# A Nanobody Interface with a Hymenobacter DUF2314 Protein

The target, a DUF2314 domain-containing protein from Hymenobacter: MPARLVGTELAAIVHDVDATLAQPIRQARQKLSSVKKRYAAGLPAGQTLYLTTRIFDSDGQFEQVFVRVSSWQDKIVTGTLANKLEAVHEYQPNQSITFPEQAVLDWTITAADGQEEGNYVGKFIDRLQSKGKE

The starting binder, a 122-residue nanobody (VHH): EVQLVESGGGVVQPGRSLRLSCAASGFPFSLFSMHWVRQAPGKGLEWIGNISYGGYTNYNPSLKSLVTISRDDSTNTLYLQMNSLRAEDTAIYYCARYNGYRPSSIGLLDSWGKGTLVTVSS

Backbone model:
């Protein structure tokens, strides 16, 4: 039987992920108020806003997910989970979730032509892949 | 460049155990969910299971009692332990990376190794 991680081990893993991704998350959060204003003004046709957050199950398993935003009023975000979930099975695919703006880790605006704006975490990971070559 | 290199395959007798390894390089391994998939001769791909970057494992229900997936992030290595091997476990075994960091790539295994052949034969 595969072993499940327990709360202390999960907390250490969350801490390590946060430390590794701290810089791109900080960069993303610095621009979040302007992204909120752009969303409130209405995105151009063909553009979609995703916000990145972390969800947890009742055992403390966690997963970083994209949420396709449907509402962002005051400091509350509502949207639909875009991910196929691998660890947090208490949520369903395409489930609507609501979370505080403070839980946002990143943002991504996709365009109809397939281009992305934001996604500081994804860009950071791409840079690590480029720098790993000798 | 993302590289995944499987090893540990070979000819084994039925009933024995075997541990496969997948050496990962060229990406931050600890941030990715990793999968094992196999293909028996003349058959399609069969998903074996995965391990998330948080350590949570999921398995194909038909194989759950026979396999264990683990990872060692300090050595960038993914493992597949297989027990009580049978002739029908003869296959090429692949490791693959799930990329959950782009909206366009969620649900896709975007990098695969070349595979390692396991033959279960007396």
């Amino acid at each position: 039987m595969p072993a499940r991680l327990v709360g202390t081990e999960l907390a250490a893993i969350v801490h390590d992920v946060d430390a590794t991704l701290a810089q791109p998350i900080r960069q993303a959060r610095q621009k979040l108020s302007s992204v909120k204003k752009r969303y409130a003004a209405g995105l151009p046709a063909g553009q979609t806003l995703y916000l990145t957050t972390r969800i947890f199950d009742s055992d403390g398993q966690f997963e970083q997910v994209f949420v396709r935003v449907s509402s962002w009023q005051d400091k509350i975000v509502t949207g639909t989970l875009a991910n196929k979930l691998e660890a947090v099975h208490e949520y369903q695919p395409n489930q609507s979730i609501t979370f505080p703006e403070q839980a946002v880790l990143d943002w991504t605006i996709t365009a109809a032509d397939g281009q992305e704006e934001g996604n500081y975490v994804g860009k950071f990971i791409d840079r690590l892949q480029s720098k790993g070559k000798e | 460049e993302v590289q995944l290199v499987e090893s540990g395959g070979g000819v084994v007798q039925p009933g024995r155990s075997l541990r496969l390894s997948c050496a990962a390089s060229g990406f931050p391994f600890s941030l990715f969910s990793m999968h094992w998939v196999r293909q028996a001769p003349g058959k399609g791909l069969e998903w074996i299971g995965n391990i998330s970057y948080g350590g949570y494992t999921n398995y194909n229900p038909s194989l759950k009692s026979l396999v264990t997936i683990s990872r060692d992030d300090s050595t960038n290595t993914l493992y597949l332990q297989m027990n009580s091997l049978r002739a029908e476990d003869t296959a090429i075994y692949y490791c693959a990376r799930y990329n959950g960091y782009r909206p366009s790539s969620i649900g896709l295994l975007d990098s695969w190794g070349k595979g390692t052949l396991v033959t279960v034969s007396s």

The site spanned target helices bearing Val17 and Ile125, strands bearing Phe62, Phe66 and Glu116, and a loop bearing Glu86. The binder met it through its three complementarity-determining regions (CDRs). Numbering is sequential along each chain and follows no antibody scheme.

All complexes were modeled, so structures and binding outcomes alike were predictions rather than measurements. Each variant was built from, and compared with, the best design so far, called the incumbent. Changes always refer to the binder.

## CDR2 and the neighboring helix contacts

Variant 1 carried p.Tyr53Ile in CDR2, where tyrosine had rested against target Phe62 and hydrogen-bonded to the backbone of target Gln64. Computationally, it bound favorably compared with the starting design and became the incumbent. Isoleucine kept the Phe62 contact without the hydrogen bond, suggesting that nonpolar fit mattered more here than a hydroxyl group.

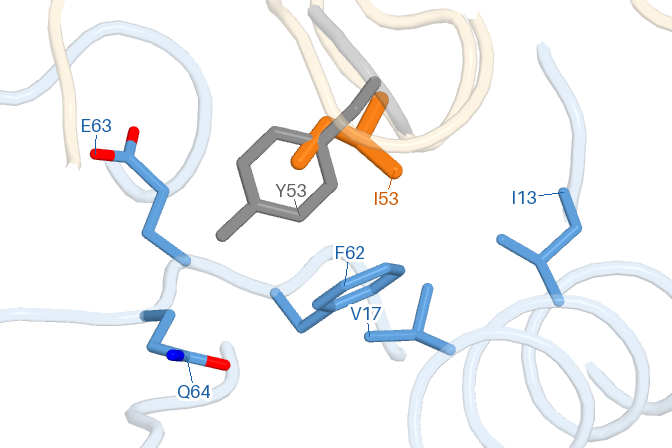
The p.Tyr53Ile change near target Phe62 and Gln64, with the old side chain gray, the new one orange and target residues blue. The close-ups each come from a single predicted structure, whose polar contacts are dashed; the discussion ignores those that don't recur across predictions.

Variant 2 combined p.Leu31Asn and p.His35Phe in CDR1 with p.Tyr101Thr in CDR3. Leu31 had touched target Val17, and His35 had hydrogen-bonded to target Glu86. Tyr101 had covered target Val121 and Ile125, its backbone bonding to target Asn119. These changes were predicted to disfavor binding strongly and were discarded. No reliable complex emerged. Losing nonpolar surface or a hydrogen bond could each have contributed.

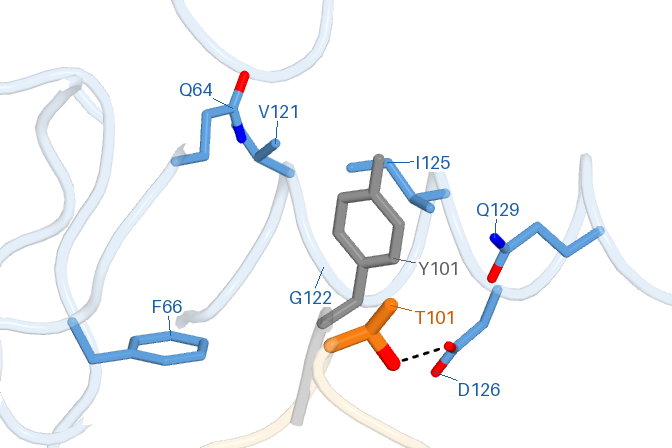
The p.Tyr101Thr change near target Val121, Gly122 and Ile125.

Variant 3 introduced p.Gly54Phe at a CDR2 glycine that had only grazed target Leu5, Leu10, Ile13, Gln61 and Phe62. The predicted verdict on binding was much worse, and glycine stayed. The binder could not be placed with confidence, perhaps because the ring lacked room or the loop needed glycine's backbone freedom.

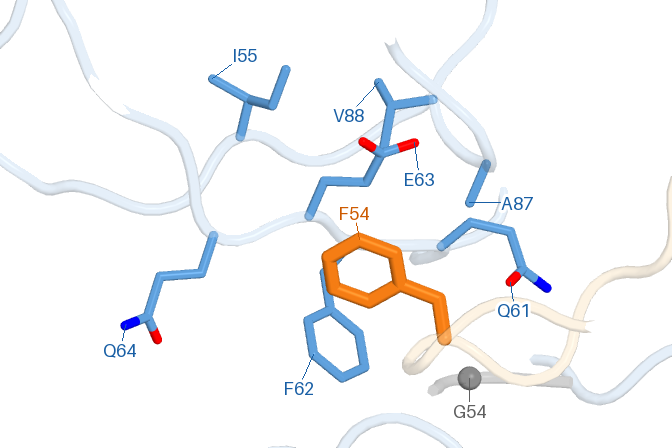
The p.Gly54Phe change, laid onto the earlier design's pose, near target Gln61 and Phe62.

## CDR3 and the acidic patch

Variant 4 joined p.Tyr56Ile in CDR2 with p.Arg102Ser and p.Ile106Asp in CDR3. Tyr56 had lain against target Arg4, Gln61, Ala87 and His89. Arg102 had formed salt bridges with target Glu116 and Asp126, and Ile106 had contacted target Phe66 and Asn83. The models suggested that this binder might well bind less avidly, and it was set aside. Ile56 no longer reached target His89, Ser102 made only a hydrogen bond to target Glu116, and Asp106 found no stable partner. Binder Pro28 also lost target Leu128. Any of these losses could have mattered.

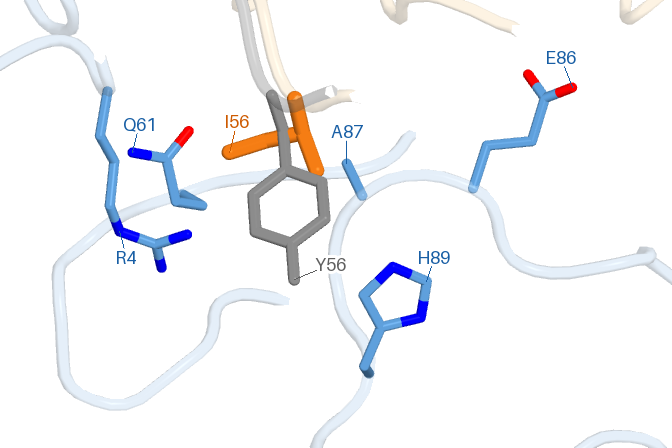
The p.Tyr56Ile change near target Arg4, Gln61, Ala87 and His89.

Variant 5 carried p.Arg102Ser alone, replacing the arginine that bridged target Glu116 and Asp126. Its modeled bond with the target was weaker than the incumbent's, so arginine remained. Serine hydrogen-bonded only to Glu116, and the binder shifted. Its Pro28 and Leu31 gained contacts with target Gln129 and Leu128, respectively, but its Phe27 left Gln129, and its Ser33 and His35 lost their hydrogen bonds to target Glu86. Serine was probably too short to span the acidic patch.

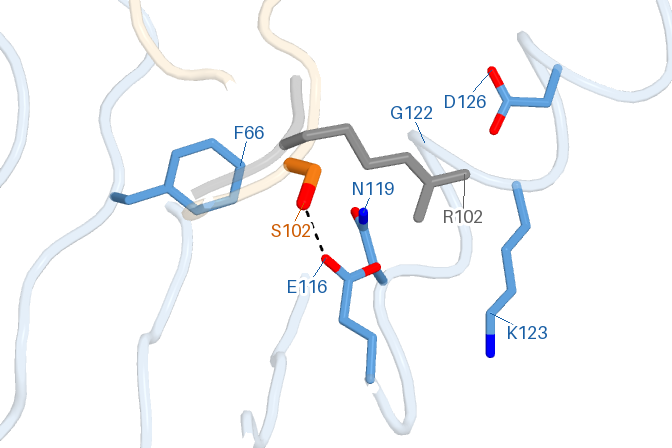
The p.Arg102Ser change near target Glu116, Asn119 and Asp126.

Variant 6 paired p.Phe27Asn in CDR1 with p.Arg102His. Phe27 had leaned on target Gln129, while Arg102 held the same salt bridges. Predicted affinity rose above the incumbent's, and both changes were carried forward. Asn27 scarcely reached Gln129, but His102 hydrogen-bonded to target Glu116, Asn119 and Asp126 and fitted against Glu116 and Gly122. A polar ring could apparently stand in for the salt bridges, although the gain could not be assigned to either change.

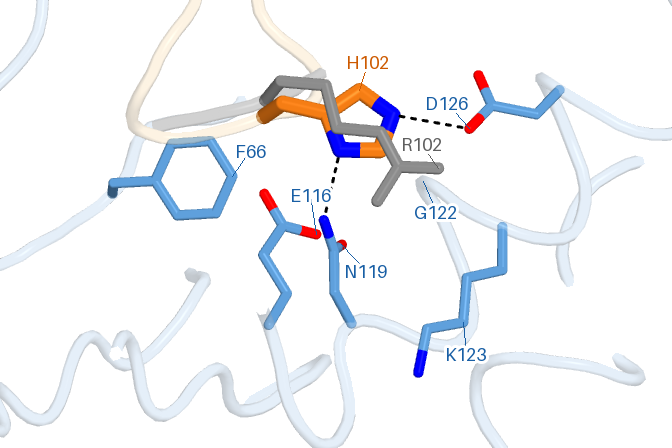
The p.Arg102His change near target Glu116, Asn119, Gly122 and Asp126.

## The target's Glu86 loop and strand surface

Variant 7 combined p.Tyr56Gly with p.Tyr98Asp in CDR3. Tyr56 had contacted target Gln61, Ala87 and His89, and Tyr98 had rested on target Glu86. Computationally, this binder bound comparably to the incumbent, which was retained. Gly56 only brushed Gln61 and Glu86, while Asp98 put a negative charge near Glu86. The contacts did not explain why lost packing and likely repulsion cost so little.

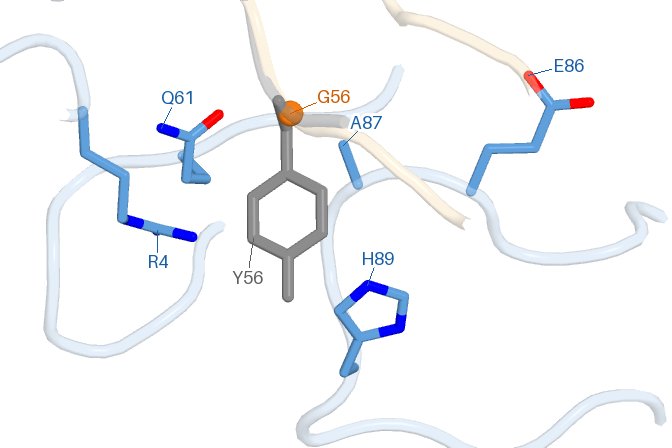
The p.Tyr56Gly change near target Gln61, Glu86, Ala87 and His89.

Variant 8 carried p.Gly55Asn in CDR2 with p.Arg97Glu and p.Pro103Asp in CDR3. Gly55 had made no consistent contact, Arg97 had hydrogen-bonded to target Gln129, and Pro103 had nestled against target Tyr50, Phe66, Thr108 and Thr110. Together, the changes were predicted to disfavor binding strongly, and none was kept. Modeling gave no dependable arrangement. A carboxylate against aromatic rings was a plausible cause, as were the charge reversal and the lost glycine.

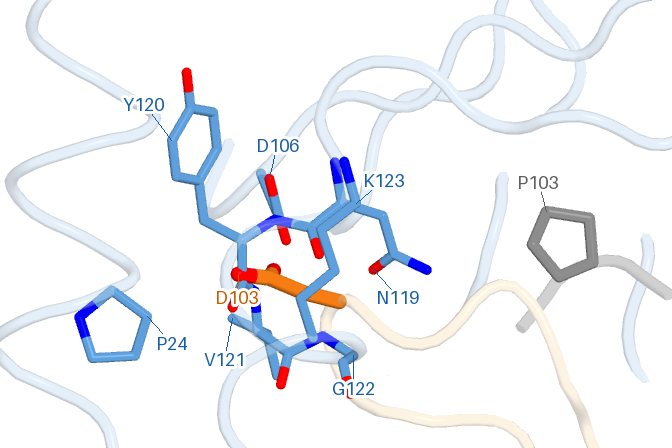
The p.Pro103Asp change, laid onto the earlier design's pose, near target Asp106, Asn119 and Tyr120.

## The helical face and the CDR2 edge

Variant 9 paired p.Leu31Thr with p.His102Val. Leu31 had touched target Val17 and Ile125, and His102 had engaged target Glu116, Asn119, Gly122 and Asp126. The computed verdict on binding was far worse, and the incumbent stood. The binder's position was uncertain. Valine could not supply histidine's side-chain hydrogen bonds, and threonine offered less nonpolar reach, so either might have been responsible.

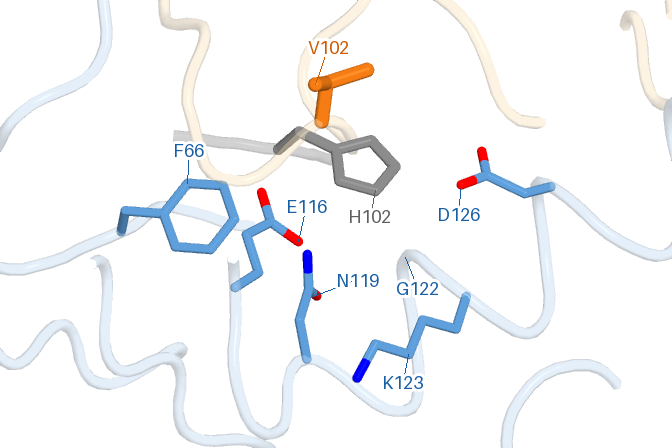
The p.His102Val change, laid onto the earlier design's pose, near target Glu116, Asn119 and Asp126.

Variant 10 made p.Tyr56Gly alone, removing the ring that met target Gln61, Ala87 and His89. By prediction, it might well bind much as before, and tyrosine was retained. The Gly56 backbone hydrogen-bonded to Gln61. Binder Ser33 and Ser52 gained packing against target Glu86 and Ala87, respectively, and binder Asn50 bonded to the Glu86 backbone. These adjustments may have offset the missing ring. By comparison, p.Tyr98Asp appeared to have had little effect in variant 7.

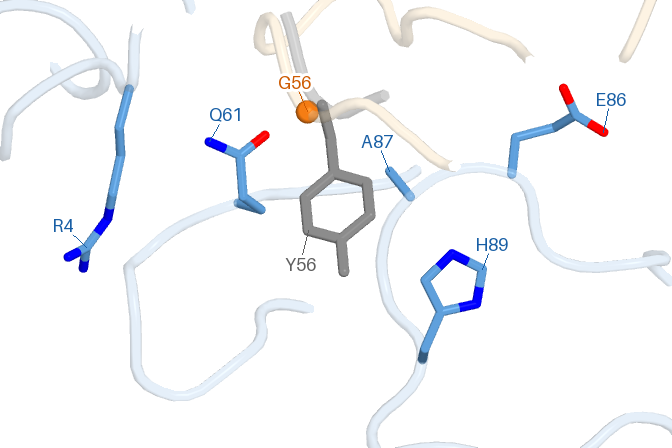
The p.Tyr56Gly change near target Arg4, Gln61, Glu86 and Ala87.

Variant 11 introduced p.Leu31Gly, removing the side chain that lay against target Val17 and Ile125. Its modeled bond with the target was far weaker than the incumbent's, so leucine stayed. No trustworthy complex was obtained. This single change suggested that nonpolar contact with the helices was important, although glycine might also have loosened CDR1.

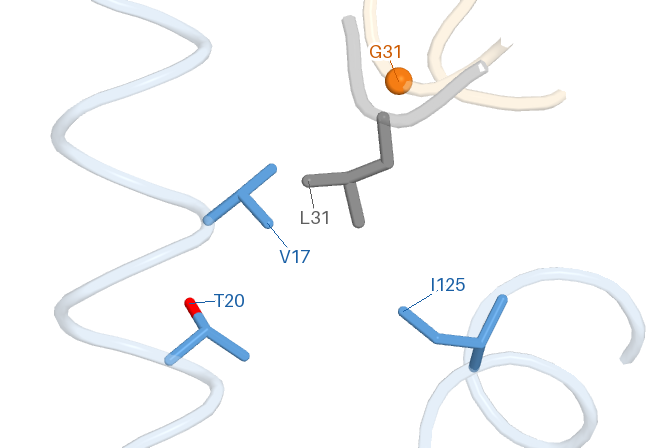
The p.Leu31Gly change near target Val17, Thr20 and Ile125.

Variant 12 combined p.Leu31Lys, at that same helix contact, with p.Ser104Arg, at a CDR3 serine that had lightly touched target Glu116. Predicted affinity sank far below the incumbent's, and both changes were dropped. Without a credible placement, no new contacts could be assigned. A charge at the nonpolar helix contact was a likely liability, consistent with the other Leu31 replacements, but arginine's bulk could have contributed.

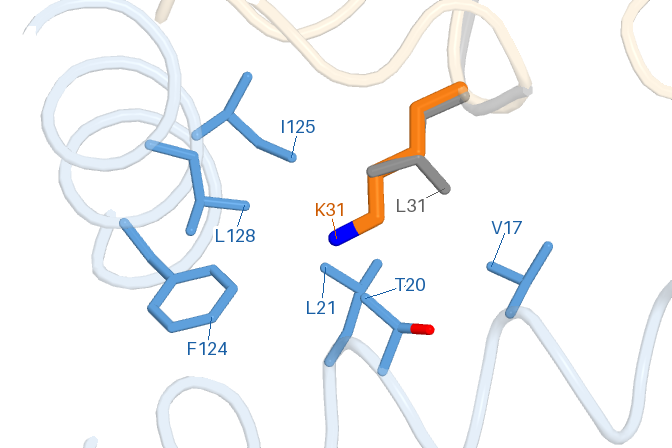
The p.Leu31Lys change, laid onto the earlier design's pose, near target Val17, Leu21 and Ile125.

## CDR1 and CDR3 across the site

Variant 13 carried p.Pro28His and p.Ser33Arg in CDR1 with p.Pro103Val. Pro28 had touched target Leu128, Ser33 had hydrogen-bonded to target Glu86, and Pro103 had sat against target Tyr50, Phe66, Thr108 and Thr110. Computationally, it bound unfavorably compared with the incumbent and was not kept.

His28 and Val103 preserved the old contacts, and Arg33 formed salt bridges with target Glu63 and Glu86. Binder Tyr56 and His102 also gained hydrogen bonds. However, binder His35 and Tyr98 lost Glu86, and binder Val2 lost target Gln129. The long arginine may have displaced Glu86's other partners, though its effect was not isolated.

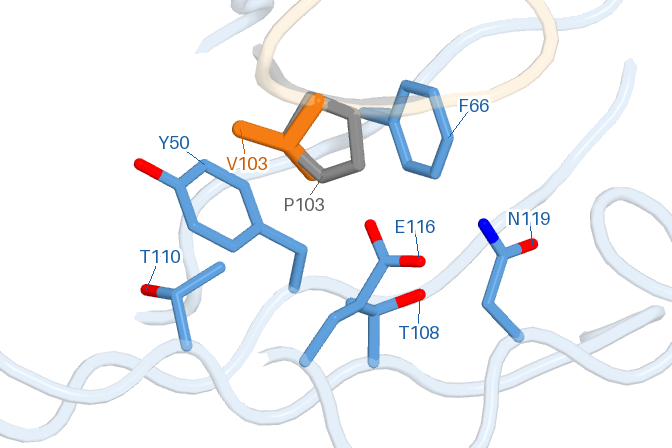
The p.Pro103Val change near target Tyr50, Phe66, Thr108 and Thr110.

Variant 14 made p.Tyr101Ile, where tyrosine had covered target Val121 and Ile125 and bonded through its backbone to target Asn119. The change was predicted to disfavor binding strongly, and tyrosine remained. The models settled on no convincing complex. Hydrophobicity alone seemed insufficient, since a short, branched side chain probably could not reproduce the ring's reach and flat surface. The same reasoning fitted threonine in variant 2.

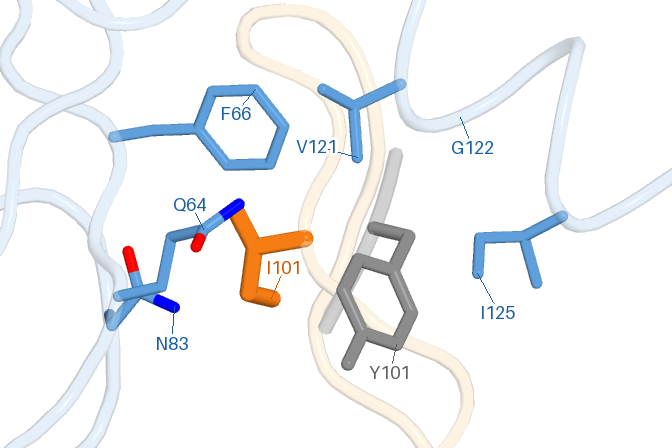
The p.Tyr101Ile change, laid onto the earlier design's pose, near target Phe66, Val121 and Ile125.

Variant 15 combined p.Pro28Leu, p.Tyr98Arg and p.Ile106Asp. Pro28 had contacted target Leu128, Tyr98 had rested on target Glu86, and Ile106 had met target Phe66, Ala82 and Asn83. The predicted verdict on binding was an improvement, and this variant became the incumbent.

Leu28 kept the Leu128 contact. Arg98 lay against Glu86 and formed a salt bridge with it, Asp106 touched and hydrogen-bonded to Asn83, and both bonded to the backbone of target Lys84. Binder Ser104 gained a hydrogen bond to target Glu116, while binder Val2 and Pro103 lost target Gln129 and Thr110, respectively. Better polar pairing with the target loop plausibly explained the gain, but no change was tested alone. Asp106 had lacked a partner in variant 4, so its role probably depended on its neighbors.

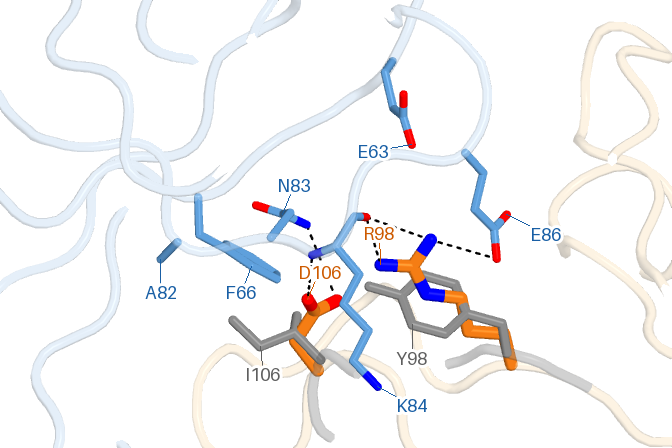
The p.Ile106Asp and p.Tyr98Arg changes near target Asn83, Lys84 and Glu86.

## The interface as a whole

Variant 15 was the best overall, ranking far above the start in predicted binding. It carried p.Phe27Asn, p.Pro28Leu, p.Tyr53Ile, p.Tyr98Arg, p.Arg102His and p.Ile106Asp, and its interface was modeled with confidence.

Its sequence: EVQLVESGGGVVQPGRSLRLSCAASGNLFSLFSMHWVRQAPGKGLEWIGNISIGGYTNYNPSLKSLVTISRDDSTNTLYLQMNSLRAEDTAIYYCARRNGYHPSSDGLLDSWGKGTLVTVSS

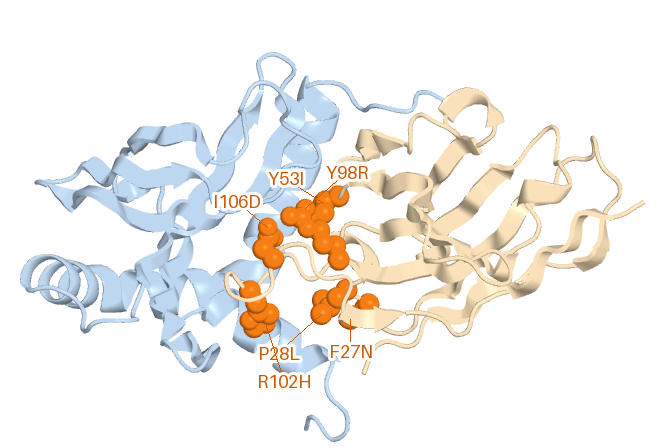
The whole final complex, with the target pale blue, the binder pale orange and side chains that differ from the start as orange spheres.

The predictions favored a binder with well-fitted nonpolar contacts on the target's helices. Leucine at binder position 31 and tyrosine at 101 had the clearest support, since a single replacement of either was very costly. Against the strands, the favored binder offered isoleucine at 53, glycine at 54 and, less certainly, a compact nonpolar residue at 103. Its Tyr56 ring was dispensable despite broad contact.

At the target's acidic residues, the predictions favored networks of polar partners. Binder His102 spanned target Glu116 and Asp126, while binder Ser33, His35, Asn50, Asn58 and Arg98 surrounded target Glu86, with binder Asp106 engaging the same loop. His102, Arg98 and Asp106 were supported only in combination with other changes.

The models argued against removing the side chain at binder position 31, adding bulk at 54, losing the ring at 101 or shortening 102 to serine. Combinations that put charge at 31, 33 or 103 also fared poorly, even when one of them added salt bridges.